User: The target is a bacterial T6SS immunity protein Tdi1 C-terminal domain-containing protein: MTVEGFQLIGQRPMVEAMPAWAPRFPQFDLVFGYSDLGHTFLVNSQSGECAVLHPYRAAAKGYGAFADPAEFADRVLREQGFADHVLRTEHVARIRDLLGPLAPEQVYIATPYPFLGGSEAPDTYDTGELWTFLELVAQAQQLR

The starting design is an antibody Fv: VH: QVQLQESGPGLVKPSETLSLTCTVSGFLVSRGHWHWVRQAPGKGLEWLGVILNGRSTEYNTPFTSRLTISVDTSKNQFSLKLSSVTAADTAVYYCARFNIMGISHWGQGTLVTVSS VL: EIVLTQSPDFQSVTPKEKVTITCRASQSVLLLLHWYQQKPDQSPKLLIKHATTLESGIPSRFSGSGSGTDFTLTINSLEAEDAATYYCQQNLLWPLTFGQGTKLEIK

Predicted structure:
Amino acid sequence: MTVEGFQLIGQRPMVEAMPAWAPRFPQFDLVFGYSDLGHTFLVNSQSGECAVLHPYRAAAKGYGAFADPAEFADRVLREQGFADHVLRTEHVARIRDLLGPLAPEQVYIATPYPFLGGSEAPDTYDTGELWTFLELVAQAQQLR
Amino acid sequence: QVQLQESGPGLVKPSETLSLTCTVSGFLVSRGHWHWVRQAPGKGLEWLGVILNGRSTEYNTPFTSRLTISVDTSKNQFSLKLSSVTAADTAVYYCARFNIMGISHWGQGTLVTVSS
Amino acid sequence: EIVLTQSPDFQSVTPKEKVTITCRASQSVLLLLHWYQQKPDQSPKLLIKHATTLESGIPSRFSGSGSGTDFTLTINSLEAEDAATYYCQQNLLWPLTFGQGTKLEIK
């Protein structure tokens, strides 16, 4: 099986799934996926505009409008540069060799967080539930 | 569910090596952050060190020259060796699992007395 | 190294009273501060994680507050079984550190 480093999920309101982040990015209202490293894929349900949330940078990068999650995955998530530099599939593979595969809605978490001086060495990672991770990392960056 | 149990000798002579093993069930020792903490009689909790996913270690500064933490993946155990012990090393020793997500699992603790 | 200083070291209280225990960090630990209860001859038990989140199975009379450097554990309407020593712990940086402990005795 191909391990792509991301999962698409049924679209959820950001205010329910990731309440610490929703007010920060009001141009997006739904989350429809995540990466093995805790990035989330956001969409504006009216315009189709999509973005990727970078949890350790507290920033979202926009990618323009798409017809549906499958088009976004094909044109953005599977693009080689995105896979190499955002999903970091070779890095994730090393983490997976050490920690084992992720269960649904689990992610690999840098310990300590990179913005607190963590090295991101593969053996320093742990696993945790995505939605809880997003809440904690927002608090660690003092988001409201 | 994850359980941790310390084992090892309860009495160690001065200048010798204190050696303890923690048996982990319900989780692979190769996939977690495994800690040792001790508590001298009537005193507070003192973090000794951690082994990360069966590989890297971090030791509290006073122990860097005397402490070794290691794993045995075939037995799903991790171990503590503390060399050159004195009476000051008499304590209850706990193995534990902590992570940034708030996991906190502790063994029951084992008293190790350093005495001739 | 992040030093955690608890206050008070010891308190004797009557049941049903409100108890407040403080923990002050020598530098910000953000919200990565946990509270433990330890009864005699037992291992520490997690009460509050990430400063304010009550651990599953812990009675609602326990609560935590604060962020950064100043944190508080509150026990509303103390019960006899709450006689224990309480510790704060930071999990922001290695080495992990604990407060010196606060012993509560019940009259």
């Amino acid at each position: 099986m191909t391990v792509e480093g991301f999962q698409l999920i049924g679209q959820r309101p950001m205010v329910e799934a990731m309440p610490a982040w929703a007010p920060r990015f009001p141009q997006f209202d739904l989350v429809f996926g995540y990466s093995d490293l805790g990035h989330t894929f956001l969409v504006n349900s009216q315009s189709g505009e999509c973005a990727v949330l970078h949890p350790y940078r507290a920033a979202a990068k926009g990618y323009g409008a798409f017809a549906d999650p499958a088009e976004f995955a094909d044109r953005v998530l599977r693009e080689q540069g995105f896979a190499d530099h955002v999903l970091r599939t070779e890095h994730v593979a090393r983490i997976r060799d050490l920690l084992g595969p992720l269960a649904p809605e689990q992610v690999y978490i840098a310990t300590p967080y990179p913005f607190l001086g963590g090295s991101e060495a593969p053996d320093t990672y742990d696993t945790g539930e995505l939605w809880t991770f997003l809440e904690l990392v927002a608090q660690a960056q003092q988001l409201r | 569910q994850v359980q941790l149990q310390e084992s090892g000798p309860g009495l160690v002579k001065p200048s010798e090596t204190l050696s303890l093993t923690c048996t982990v069930s319900g989780f692979l020792v190769s996939r977690g952050h495994w800690h040792w903490v001790r508590q001298a009689p009537g005193k507070g909790l003192e973090w000794l060190g951690v082994i990360l996913n069966g590989r890297s270690t971090e030791y509290n500064t006073p122990f860097t020259s005397r402490l070794t933490i290691s794993v045995d993946t075939s037995k799903n155990q991790f171990s503590l060796k503390l060399s050159s012990v004195t009476a000051a090393d008499t304590a209850v020793y706990y193995c534990a699992r902590f992570n940034i997500m708030g996991i906190s699992h502790w063994g029951q603790g084992t008293l190790v007395t350093v005495s001739s | 190294e992040i030093v955690l200083t608890q206050s008070p070291d010891f308190q004797s209280v009557t049941p049903k009273e409100k108890v407040t225990i403080t923990c002050r960090a020598s530098q910000s630990v953000l919200l990565l501060l946990h509270w433990y209860q330890q009864k005699p001859d037992q291992s520490p038990k997690l009460l509050i994680k990430h400063a304010t989140t009550l651990e599953s199975g812990i009675p609602s009379r326990f609560s935590g507050s604060g962020s950064g450097t100043d944190f508080t554990l509150t026990i509303n309407s103390l019960e006899a079984e709450d006689a224990a020593t309480y510790y704060c712990q930071q999990n922001l940086l290695w080495p992990l550190t604990f407060g010196q402990g606060t012993k509560l005795e019940i009259k």

How does it sit on the target?

Model: With each chain numbered sequentially, VH Arg31, His33 and CDR-H2 lie against target Leu98, Leu99, Thr111 and Asp123 to Tyr125. CDR-H3 forms a salt bridge to target Asp126 and reaches the helix bearing Leu136. VL meets that helix and target Leu116. All structures and outcomes here are computed predictions, unconfirmed by experiment.

User: VH Met101, in CDR-H3, nestles against target Ile109, Gly128, Thr132, Phe133 and Leu136. Does binding rise after p.Met101Thr?

Model: No, predicted binding falls. The design cannot be placed reliably, so its contacts are unknown. Threonine is probably too short and polar for this largely hydrophobic patch.

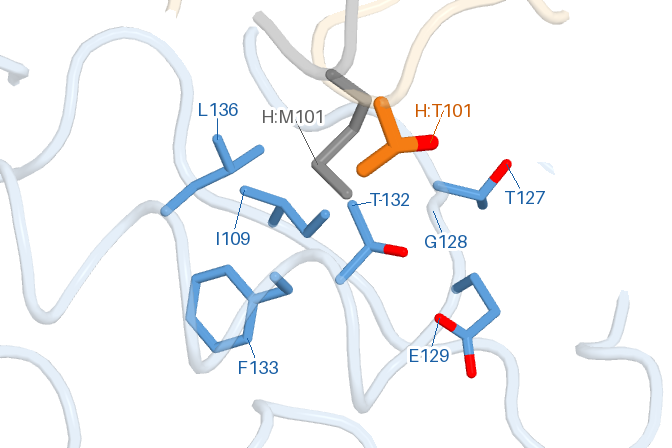
VH p.Met101Thr, with the old side chain gray, the new one orange and target residues blue, including Ile109, Phe133 and Leu136. In every panel, a dashed line is a polar contact in that particular model; the text follows the consensus of the predictions, so the two can differ.

User: Next door, VH Ile100 rests on target Tyr113. Would p.Ile100Val bind less well than the parent sequence?

Model: No, it is predicted to bind about as well. Valine only grazes target Leu136, suggesting that this contact with Tyr113 is dispensable. Isoleucine stays.

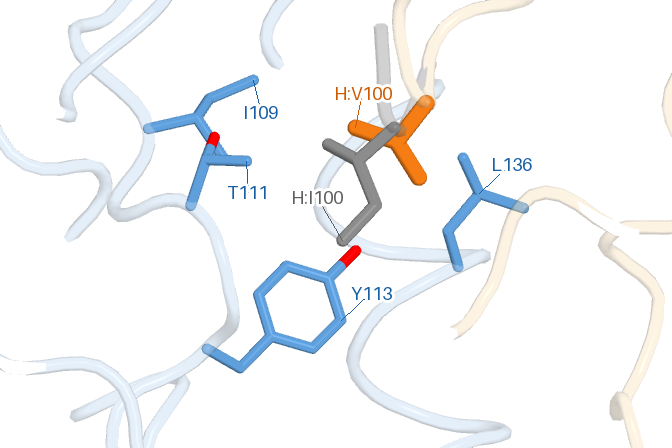
VH p.Ile100Val beside target Tyr113 and Leu136.

User: VH Ser30, in CDR-H1, just brushes target Leu98. Does p.Ser30Leu leave affinity intact?

Model: Yes, modelled affinity is intact. Leucine makes the same glancing contact, probably burying little of its added surface. The edit is not kept.

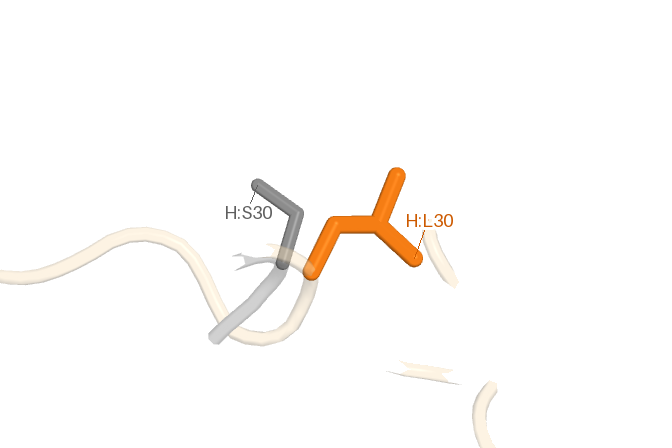
VH p.Ser30Leu, with no target residue near enough to draw.

User: VL Leu92, in CDR-L3, contacts target Leu116. Does p.Leu92Val strengthen or weaken the complex?

Model: It strengthens the predicted complex and enters the parent sequence. Valine also meets Leu116, so the contacts do not explain the gain.

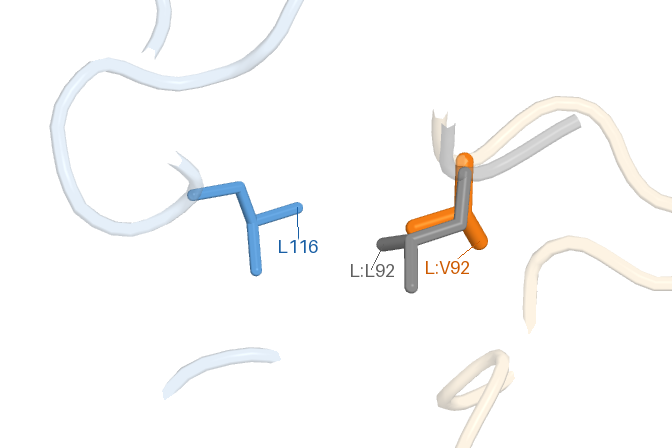
VL p.Leu92Val beside target Leu116.

User: VH Leu52, in CDR-H2, leans on target Thr124. Say what p.Leu52His does to the interaction.

Model: It loosens the modelled interaction. Histidine still touches Thr124, but VH His33 trades its hydrogen bond to that residue's backbone for packing and leaves target Thr111. VH Arg31 also loses its hydrogen bond to target Leu99. A polar replacement may unsettle this region.

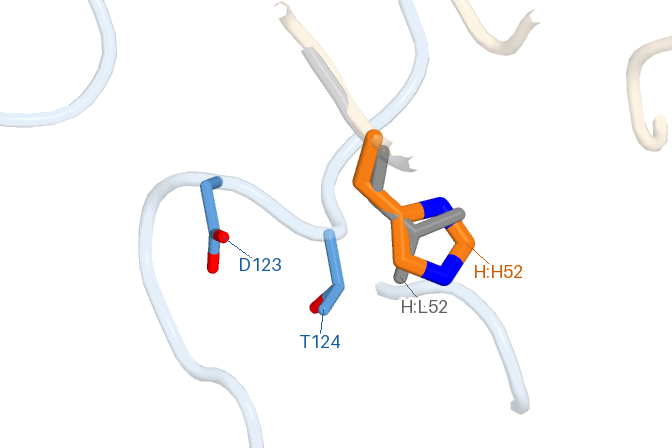
VH p.Leu52His beside target Asp123 and Thr124.

User: In the same loop, VH Arg55 lies along target Leu98 and Asp123. Determine whether binding rises after p.Arg55Gln.

Model: No, computed binding stays flat. Glutamine keeps both contacts, so the positive charge appears unnecessary. The parent sequence retains arginine.

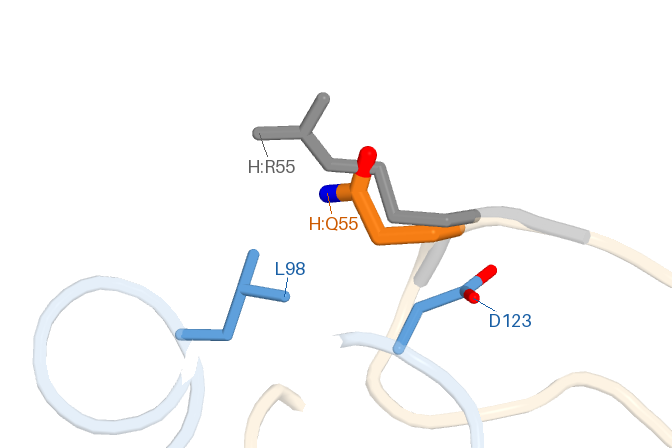
VH p.Arg55Gln beside target Leu98 and Asp123.

User: Back at VH Ser30, which skims target Leu98, would p.Ser30Met bind less well than the parent sequence?

Model: No, it is expected to bind about as well. Like leucine, methionine scarcely reaches Leu98, which suggests a peripheral position. Serine stays.

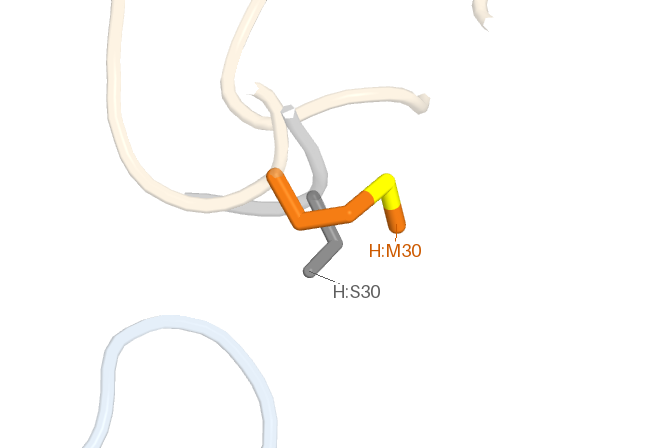
VH p.Ser30Met, with no target residue close enough to show.

User: VH His33, in CDR-H1, touches target Thr111 and Asp126 and hydrogen-bonds to the backbone of Thr124 and Tyr125. Does p.His33Phe leave affinity intact?

Model: No, predicted affinity actually increases greatly, and the edit is carried forward. Phenylalanine gives up the hydrogen bonds and sits against target Thr111, Tyr125 and Asp126. Elsewhere, VH Asn99 gains a hydrogen bond to Asp126 and VL Leu93 meets target Pro112, while VL Leu30 leaves target Leu116. Burying histidine means stripping water from it, a cost its hydrogen bonds may not repay. A nonpolar ring probably covers this surface more cheaply.

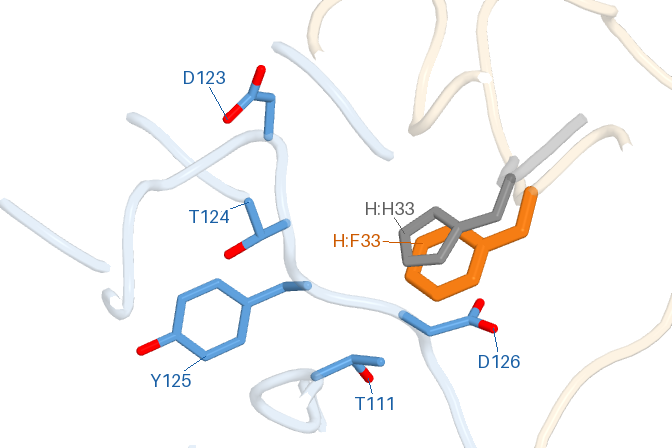
VH p.His33Phe among target Thr111, Thr124, Tyr125 and Asp126.

User: Nearby, VH Arg31 rests against target Leu99 and hydrogen-bonds to its backbone. Does p.Arg31Lys strengthen or weaken the complex?

Model: It does neither in the prediction. Lysine keeps the packing without the hydrogen bond, so that bond seems to add little. Arginine stays.

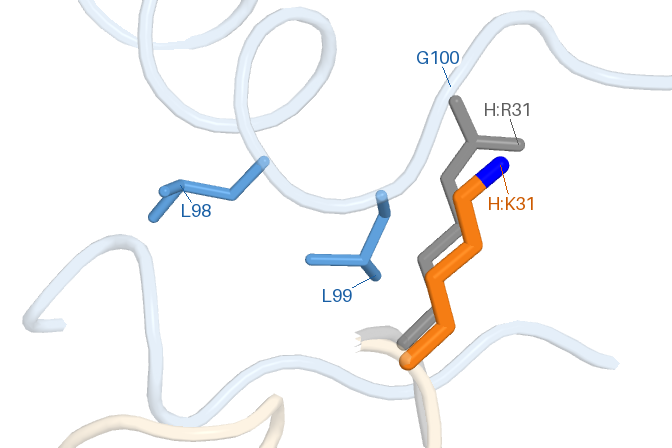
VH p.Arg31Lys beside target Leu98, Leu99 and Gly100.

User: VL Leu30, in CDR-L1, now touches target Ala140 and Leu143. Say what p.Leu30Phe does to the interaction.

Model: It tightens the computed interaction and joins the parent sequence. Phenylalanine holds both contacts and adds target Leu116, possibly fitting this nonpolar patch better than leucine does.

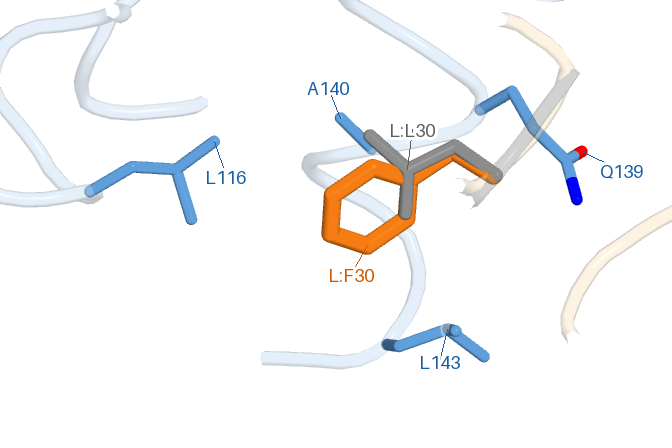
VL p.Leu30Phe among target Leu116, Ala140 and Leu143.

User: With VL Phe30 spanning target Leu116, Ala140 and Leu143, determine whether binding rises after p.Phe30Val.

Model: No, predicted binding stays level. Valine settles against target Gln139, Gln142 and Leu143, while VH Phe33, Arg55 and Asn99 lose packing against target Thr124, Leu98 and Asp126, respectively. Neither a ring nor a reach to Leu116 seems required here, so size alone cannot explain phenylalanine's advantage over leucine. Phenylalanine stays.

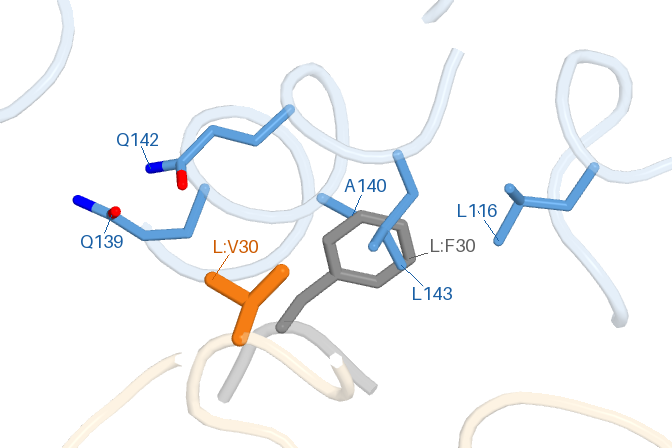
VL p.Phe30Val among target Leu116, Gln139, Gln142 and Leu143.

User: VH Asn99, in CDR-H3, touches target Asp126 and hydrogen-bonds to it. Would p.Asn99Tyr bind less well than the parent sequence?

Model: Yes, it is predicted to bind far less well. Tyrosine still touches Asp126 but loses the hydrogen bond, and VH Phe33 comes off target Thr124. VH Ile100 gains packing and a backbone hydrogen bond with Asp126, and VL Phe30 reaches target Gln139, but these do not compensate. The bulky ring probably distorts a site suited to a small polar group.

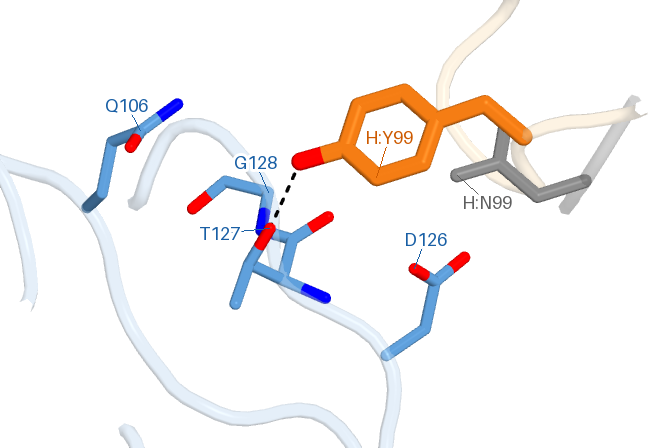
VH p.Asn99Tyr near target Gln106, Asp126 and Thr127.

User: VL Leu32, in CDR-L1, contacts target Tyr113 and Leu136. Does p.Leu32Phe leave affinity intact?

Model: Yes, computed affinity holds. Phenylalanine keeps both partners, although VL Leu31 loses touch with Leu136. Either hydrophobic side chain seems adequate, and leucine stays.

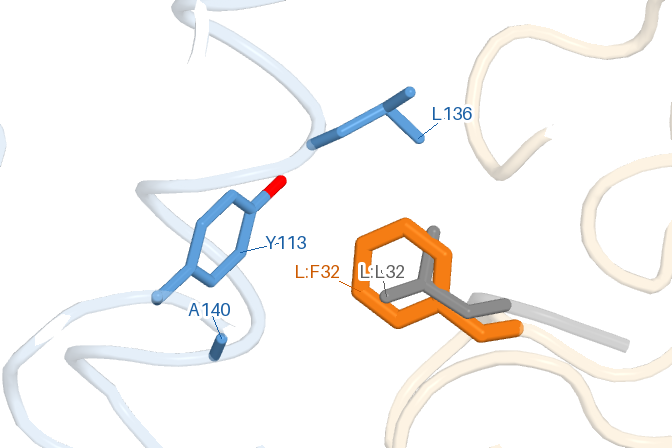
VL p.Leu32Phe beside target Tyr113, Leu136 and Ala140.

User: VH Arg31 still has its packing and hydrogen bond at target Leu99. Does p.Arg31Phe strengthen or weaken the complex?

Model: It weakens the modelled complex. The ring lies on target Leu98 and Leu99 with no hydrogen bond, while VH Phe33 loses target Thr124 and VL Leu31 loses target Leu136. Since lysine also lacks the bond, the likelier cause is a rigid ring replacing a flexible, charged chain.

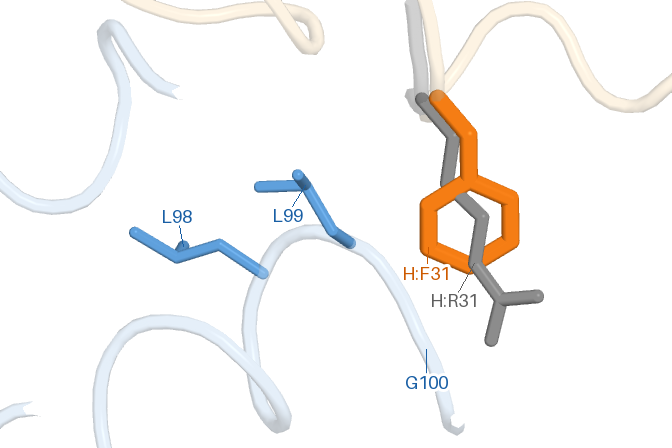
VH p.Arg31Phe beside target Leu98, Leu99 and Gly100.

User: VH Leu52 still leans on target Thr124. Say what p.Leu52Asn does to the interaction.

Model: It loosens the predicted interaction sharply. Asparagine leaves Thr124 and only brushes target Asp123. Together with the histidine result, this suggests that the position needs nonpolar packing.

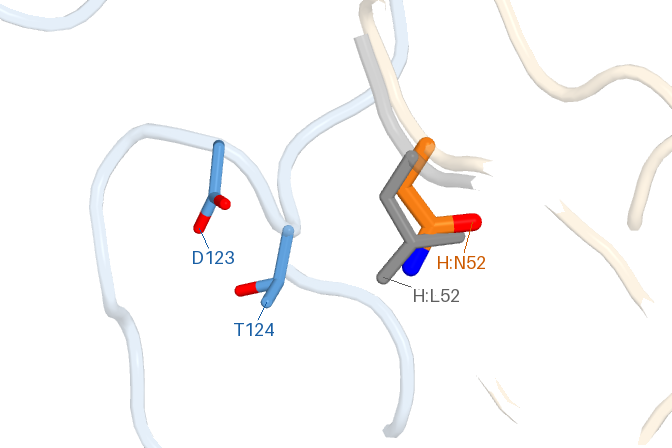
VH p.Leu52Asn beside target Asp123 and Thr124.

User: Which design ranks best overall?

Model: The one carrying VH p.His33Phe + VL p.Leu30Phe + VL p.Leu92Val. It is predicted to bind far better than the starting design, and its interface is modelled with confidence.

Its sequence is: VH: QVQLQESGPGLVKPSETLSLTCTVSGFLVSRGFWHWVRQAPGKGLEWLGVILNGRSTEYNTPFTSRLTISVDTSKNQFSLKLSSVTAADTAVYYCARFNIMGISHWGQGTLVTVSS VL: EIVLTQSPDFQSVTPKEKVTITCRASQSVFLLLHWYQQKPDQSPKLLIKHATTLESGIPSRFSGSGSGTDFTLTINSLEAEDAATYYCQQNVLWPLTFGQGTKLEIK

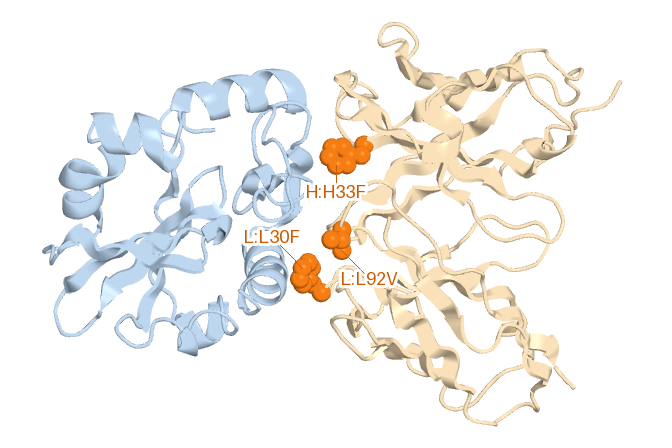
The final complex, with the target pale blue, the binder pale orange and the side chains that differ from the start as orange spheres.

User: What does this target want from a binder?

Model: The predictions favor nonpolar packing around a small polar contact. In VH, that means phenylalanine at 33 against target Thr111 and Thr124 to Asp126, leucine at 52 on Thr124, a long hydrophobic methionine at 101 near Ile109 and Phe133, and a compact asparagine at 99 hydrogen-bonding to Asp126. A flexible, positive arginine or lysine suits VH 31. In VL, they favor valine at 92 and phenylalanine at 30, where valine does about as well.

VH 30, 55 and 100 and VL 32 tolerate the replacements tried without benefiting. The predictions argue against polar replacements at VH 52, a short polar side chain at VH 101, and aromatic rings at VH 31 or 99.